# A nanobody against release factor glutamine methyltransferase

The starting design is a nanobody whose three binding loops, CDR1, CDR2 and CDR3, sit against a strand and the neighbouring helices of release factor glutamine methyltransferase.

Target sequence: MRVISGKAKGHKLKTIEGFQTRPTTDRIKETLFNMIAFDLPQCQFLDLFSGSGAIGIEALSRGAQQCIFVEKSKKACEIIIENLEHTKLQQYAVLLQKDVEEALSLLKLQQKKFDIIFLDPPYQSVLAEEVCSKIVEYGLLKQQGYIIWERSAQIQRKEICGLNMVKEKNYKTTVMTFLALEEKEV

Starting nanobody: QVQLQESGGGLVQAGGSLRLSCAASEHLDDFLTIGWFRQAPGKEREFVAAIINVGGSTYYADSVKGRFTISRDNAKRTQYLQMSSLKPEDTAVYYCAASNILSLRREPEDFEYWGQGTQVTVSS

A model of the two together, with the target as the first chain:
Amino acid sequence: MRVISGKAKGHKLKTIEGFQTRPTTDRIKETLFNMIAFDLPQCQFLDLFSGSGAIGIEALSRGAQQCIFVEKSKKACEIIIENLEHTKLQQYAVLLQKDVEEALSLLKLQQKKFDIIFLDPPYQSVLAEEVCSKIVEYGLLKQQGYIIWERSAQIQRKEICGLNMVKEKNYKTTVMTFLALEEKEV
Amino acid sequence: QVQLQESGGGLVQAGGSLRLSCAASEHLDDFLTIGWFRQAPGKEREFVAAIINVGGSTYYADSVKGRFTISRDNAKRTQYLQMSSLKPEDTAVYYCAASNILSLRREPEDFEYWGQGTQVTVSS
């Protein structure tokens, strides 16, 4: 996996041994970041279930002001740290070695708000729906911000209270769903 | 319950040396980062030194770089701050810290667990 564009373009990223990137992941990452390119400069980015950090690092390379990485696995956190040092992006990063629920609670207490929140949970849509509901409940998404949910095409999306689907991109085995806050109109 | 306990503080003459110890109730490798902060009378708590447990990289505040050395002994669950060439300006309460938050800002809010502190006084 490589950084595709920005200030760390071309740098190789270390991956988690025994967990392999799907063959189309680099192509999908490029397509995703091309779609959001204008929203990245100076943005506050949250990378949930970060794995090797590839998504958050790409966001930082393309001008995100800060990326917060959430990853509970010690081995994955080690890889994120190594990748951040190799790409020289560590000054823009915060890493939380926590499960997502603990991390979201901390971010609420710190009154953090994000422009873009990315999630690619390793499990079924029930976990993603719970995480999205907490993001809304805790006020972690800026009014003009959005959530990007990467899922298997075999997983059906359910409605999530407080969020509207505003865009969806389908690839053969993968779907990228963009969710934004519902407008609170009288 | 994570517990941290400092020891080794005291009174020392300017130019002298002192070694602080911090015993942890957990293995140090259970944290992303371990380190030391200090607070002088009437001032904010400030960063002194840290180890990122992955890779063992060390970081120091500019005011102590070259004079202080942070280290650890995982078998004893203990981190150390070796202080040399001490100055009156180093007089402070020194706090041991640990966290599963890693940030290069090195602010107190990025550290989750704290010891009770040990006084270091450097006389002129």

All structures and binding outcomes described here are computed predictions, and none comes from an experiment. Residues are numbered sequentially along each chain, without an antibody numbering scheme.

CDR3 runs alongside the target strand, where binder N100 and L102 form backbone-to-backbone hydrogen bonds with target Q97 and L95, respectively. Binder I101 rests on target L96 and L106, binder L102 on target I81, and binder L104 on target Q90 and Q91. Binder E112 forms a salt bridge with target K98, while binder R105 lies near target K112.

In CDR1, L32 lies against target L95 and Q97, and D29 has a backbone hydrogen bond to target K74. In CDR2, V54 meets a target helix at E78 and I81. Each variant is made from, and compared with, the best design so far, called the reference.

## The helix face and the adjacent strand

The first variant combines V54D in CDR2 with S103I in CDR3, which leaves the nanobody a far weaker predicted binder. In the reference, V54 touches target E78 and I81, and S103 only grazes target A93 and V94. The variant cannot be placed reliably on the target, so its contacts are unknown.

An aspartate would bring negative charge close to target E78, and an isoleucine might crowd the strand. Either could be responsible, and this variant cannot separate them. Both edits are discarded.

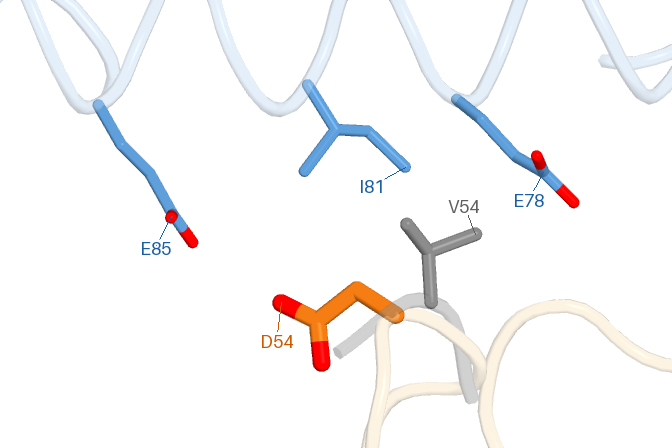
V54D is shown near target E78, I81 and E85, with the variant laid onto the earlier design's pose, the old side chain in gray, the new one in orange and target residues in blue. Only one of the repeated predictions is pictured each time, with dashes for its possible hydrogen bonds; the text counts only contacts that most of the models share.

As a result of L32R in CDR1, much of the predicted affinity is lost. The leucine lies against target L95 and Q97, whereas the arginine variant has no dependable binding arrangement. A long, charged side chain is probably hard to accommodate at this partly nonpolar spot, where it would give up some of its surrounding water. The starting design remains the reference.

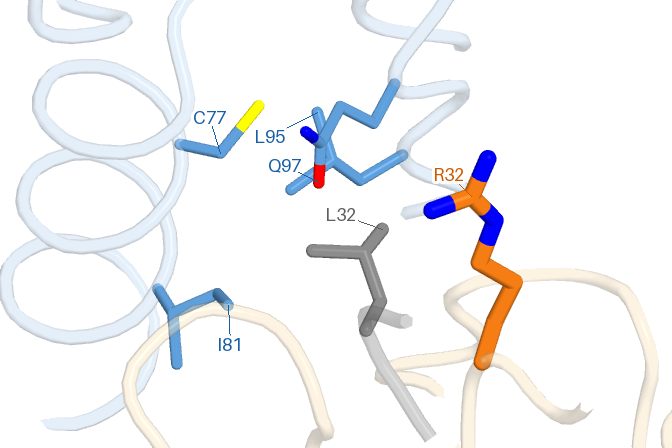
L32R is shown with target C77, I81, L95 and Q97.

Predicted binding rises with S103N in CDR3. Where serine only brushes target A93 and V94, asparagine settles against V94. Its somewhat longer side chain appears to reach the strand while keeping the position polar. This variant becomes the reference.

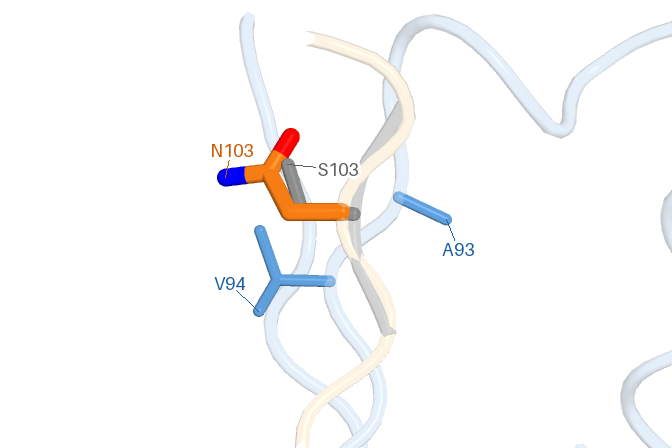
S103N is shown with target A93 and V94.

## Where the strand turns into a loop

N100Q in CDR3 makes the design a much weaker binder in the prediction. In the reference, N100 both rests against target Q97 and pairs with its backbone. With glutamine, no trustworthy model of the complex emerges.

The edit keeps the amide and adds just one methylene group. Although either residue can make backbone hydrogen bonds, the shorter side chain may fit the space better or help to shape the loop for pairing. N100 is retained.

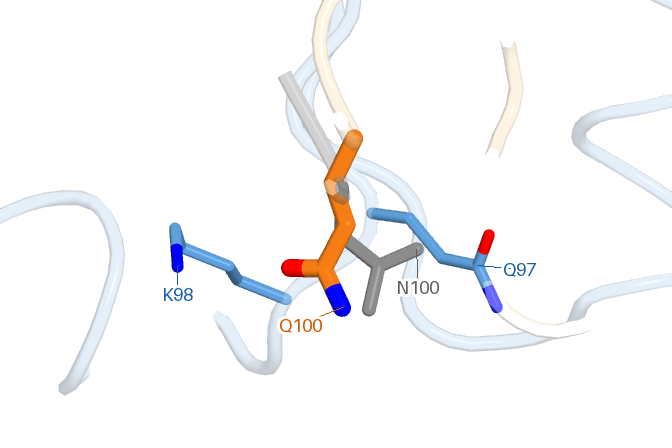
N100Q is shown with target Q97 and K98.

With E112D in CDR3, computed affinity is lost. Aspartate keeps the salt bridge that glutamate makes with target K98, and binder I101 even gains a contact with that lysine, so the contacts alone do not explain the decline. The shorter side chain may reach its partner with less favorable geometry. The reference keeps E112.

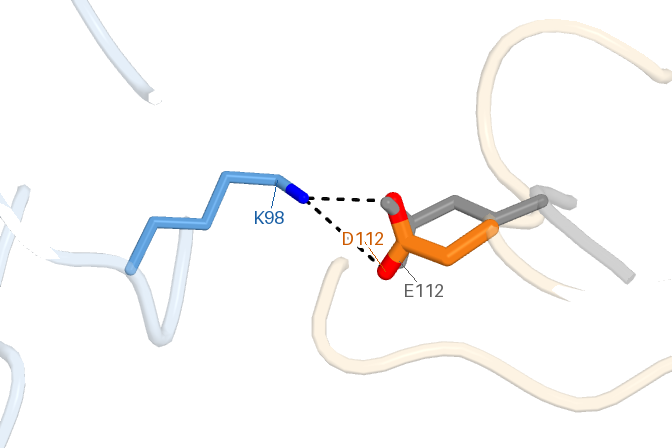
E112D is shown with target K98.

## The helix side and the rim of the interface

Given V54S in CDR2 and R105K in CDR3 together, modelled binding rises. Serine keeps valine's contact with target E78 but gives up the one with I81. Binder R105 sits near the like charge of target K112, whereas the replacement lysine has no persistent target contact. Elsewhere, binder N100 gains a further hydrogen bond to target Q97.

Reduced charge repulsion, a more polar neighbour for target E78 and the added hydrogen bond are all plausible contributions, but neither edit can be credited alone. Both join S103N in the reference.

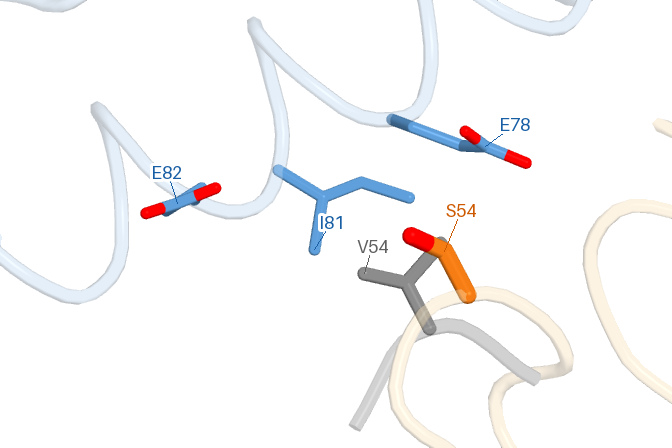
V54S is shown with target E78, I81 and E82.

G55T in CDR2 leaves the nanobody about as good a predicted binder as before. Glycine has no lasting contact with the target, while threonine reaches E85 on the target helix. Meanwhile, the extra hydrogen bond between binder N100 and target Q97 disappears. The two changes may offset each other, or both may matter little. The edit is not carried forward.

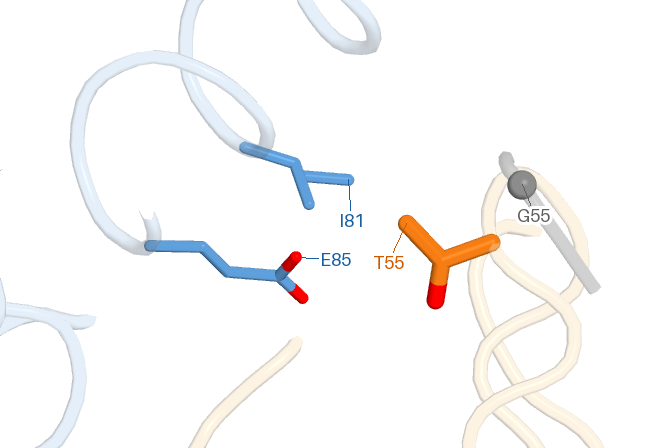
G55T is shown with target I81 and E85.

As a result of Y59G in CDR2, a great deal of expected affinity is lost. Neither tyrosine nor glycine touches the target consistently. The extra bond from binder N100 to target Q97 again disappears, but G55T loses it without penalty, so that is an insufficient explanation.

The cause may lie within the nanobody. Glycine removes the side chain and frees the backbone, which could weaken the support for the binding loops. The reference is unchanged.

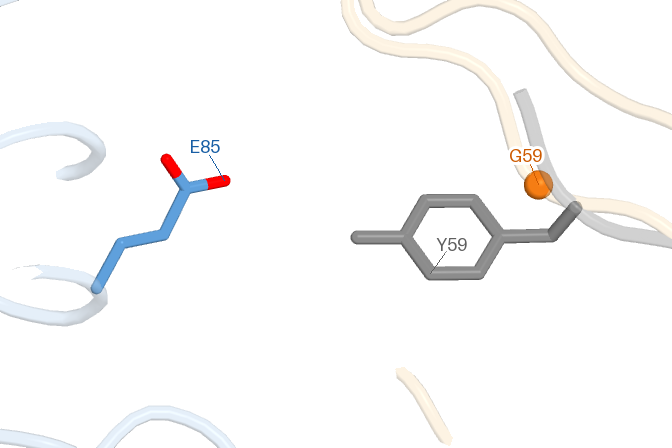
Y59G is shown with target E85.

Predicted binding stays roughly level with T33I in CDR1. Neither residue makes a stable target contact, and the other contacts are unchanged. Threonine and isoleucine both branch at the beta carbon, so the exchange may preserve the local shape. The reference keeps T33.

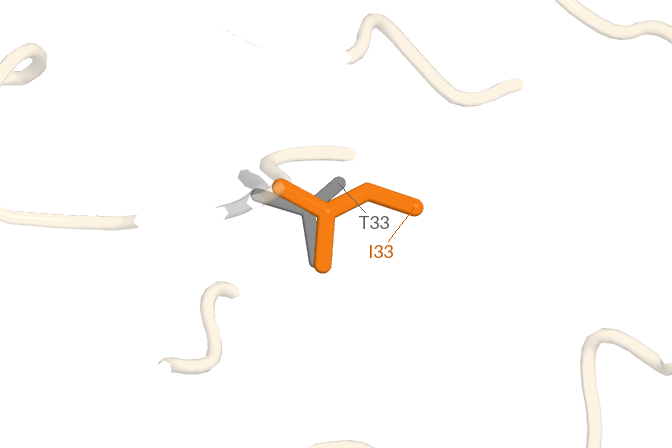
T33I is shown with no target residue close enough to be drawn.

## CDR3 along the strand

L102V in CDR3 leaves a far weaker binder, as modelled. Valine preserves the backbone hydrogen bond with target L95 but loses leucine's contact with target I81. Binder I101 also loses its contact with target L106, and binder N100 its extra bond to target Q97. A new hydrogen bond from binder S57 to target E85 evidently does not compensate.

Leucine seems to tie two parts of the target together, its backbone holding the strand while its side chain reaches the helix. Valine is probably too short to do both, and L102 stays.

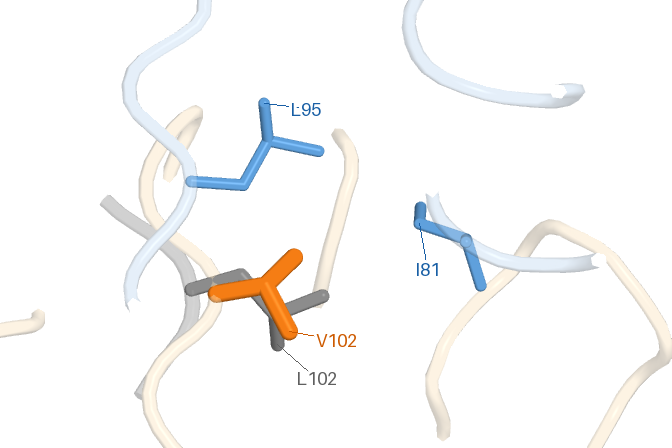
L102V is shown with target I81 and L95.

Through N103I in CDR3, predicted affinity is largely lost. Asparagine rests against target V94, but the isoleucine variant finds no reliable placement. Since both serine and asparagine are accommodated, the position seems to prefer a modest polar side chain to a nonpolar one that branches next to the backbone.

Isoleucine here could therefore also account for the V54D and S103I result, although the effect of V54D alone remains unknown. N103 is kept.

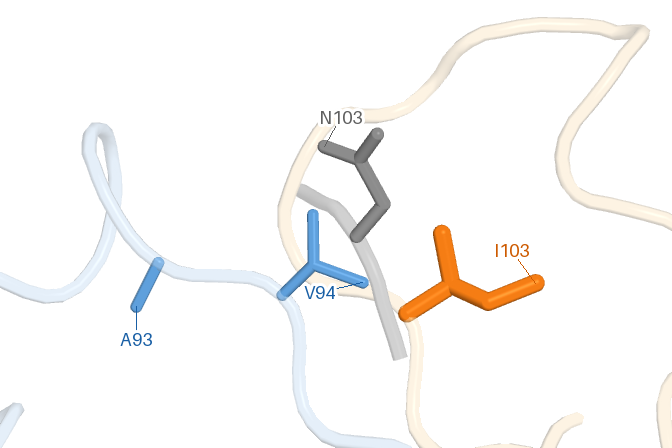
N103I is shown with target A93 and V94.

## CDR2 beside the helix

Computed binding, given S54T in CDR2, stays about level. Threonine keeps serine's contact with target E78, and with its added methyl group it also touches target I81. Reaching I81 from this position apparently adds little, and either small hydroxyl-bearing residue serves. S54 remains in the reference.

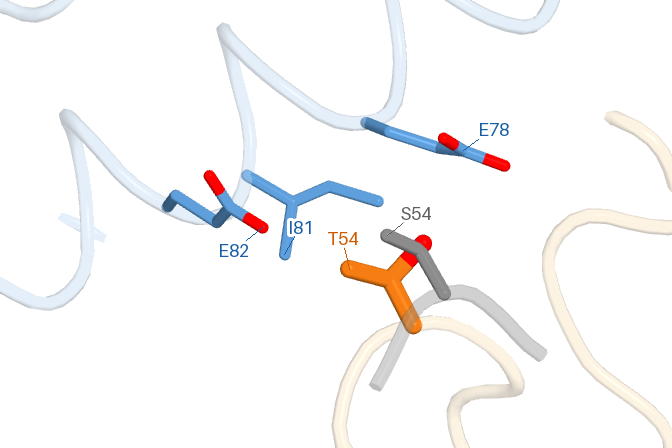
S54T is shown with target E78, I81 and E82.

Y59D in CDR2 leaves the nanobody a stronger predicted binder. Like tyrosine, aspartate has no sustained contact with the target, so the contacts offer no explanation.

Read alongside Y59G, the result suggests that the aromatic ring is dispensable. Aspartate may retain backbone restraint that glycine lacks while favorably altering the nanobody's local structure or charge. Y59D is carried into the reference.

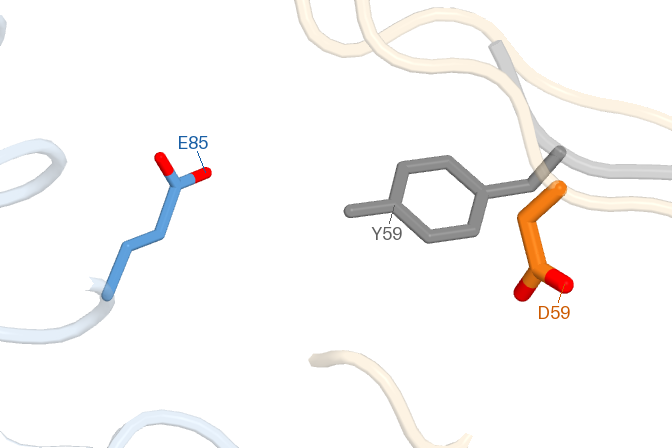
Y59D is shown with target E85.

## The nonpolar patch between helix and strand

As a result of L32W in CDR1, modelled affinity falls steeply. In the current reference, leucine nestles against target C77, L95 and Q97, whereas the tryptophan variant cannot be positioned with confidence. Arginine fares similarly, and since one replacement is charged and the other aromatic, excess size is the simplest shared explanation. L32 is retained.

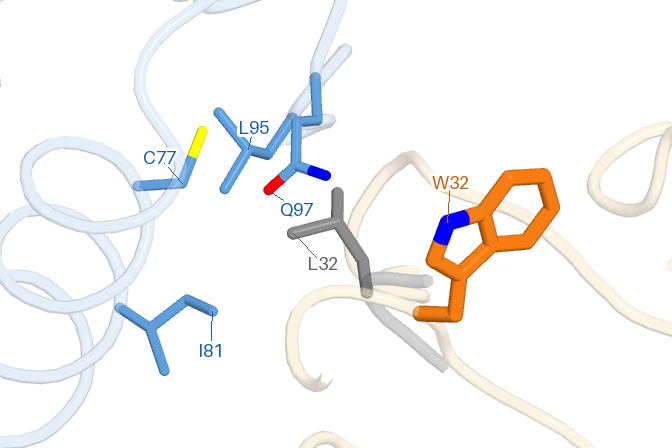
L32W is shown with target C77, I81, L95 and Q97, with the variant laid onto the earlier design's pose.

Expected binding drops with L102F in CDR3. Phenylalanine keeps leucine's contact with target I81 and the backbone bond to L95, and adds packing against target Q90 and L95. However, binder L32 loses touch with target C77, and target Q97 loses both its backbone hydrogen bond with binder D30 and its extra bond with binder N100.

The ring may make room for itself by displacing its neighbours. With valine apparently too short and phenylalanine too bulky, leucine remains in the reference.

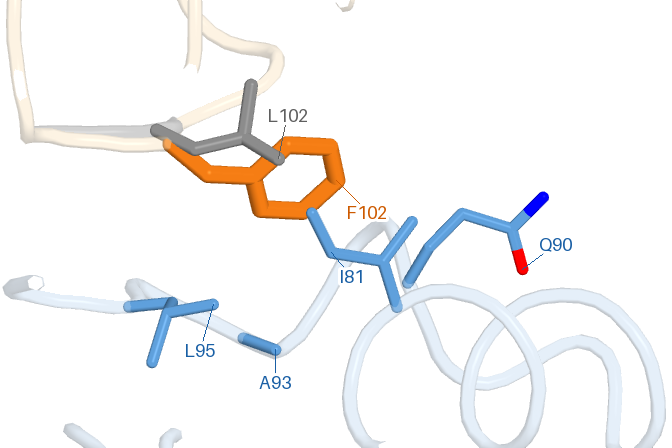
L102F is shown with target I81, Q90, A93 and L95.

## The interface as a whole

The best design overall carries V54S, Y59D, S103N and R105K. It is predicted to bind far better than the starting nanobody, and its interface is modelled with confidence.

Final nanobody: QVQLQESGGGLVQAGGSLRLSCAASEHLDDFLTIGWFRQAPGKEREFVAAIINSGGSTDYADSVKGRFTISRDNAKRTQYLQMSSLKPEDTAVYYCAASNILNLKREPEDFEYWGQGTQVTVSS

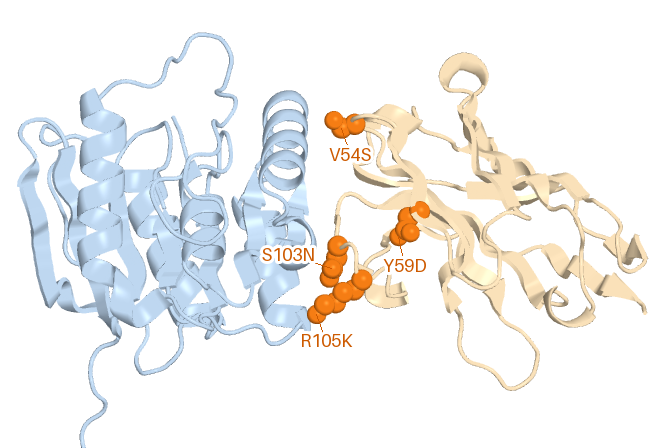
The whole final complex is shown with the target in pale blue, the binder in pale orange and the side chains that differ from the start as orange spheres.

The predictions favor a binder whose CDR3 pairs with the target strand through the backbones of N100 and L102, with I101 resting on target L96 and L106. Among the residues compared, they prefer asparagine at binder positions 100 and 103, and glutamate at 112 for the salt bridge to target K98. Leucine suits both binder position 102, where it reaches target I81, and position 32, where it fits against target C77, L95 and Q97.

The rim allows more freedom. Serine or threonine serves at binder position 54, and aspartate is favored at 59. Lysine at 105 appears to avoid a close approach to target K112, though its benefit is seen only together with V54S.

In the binder, the predictions argue against larger side chains at 32, glutamine at 100, a shorter or bulkier residue at 102, isoleucine at 103, aspartate at 112 and glycine at 59. Above all, they favor side chains sized to fit the strand and helix without disturbing the neighbouring contacts.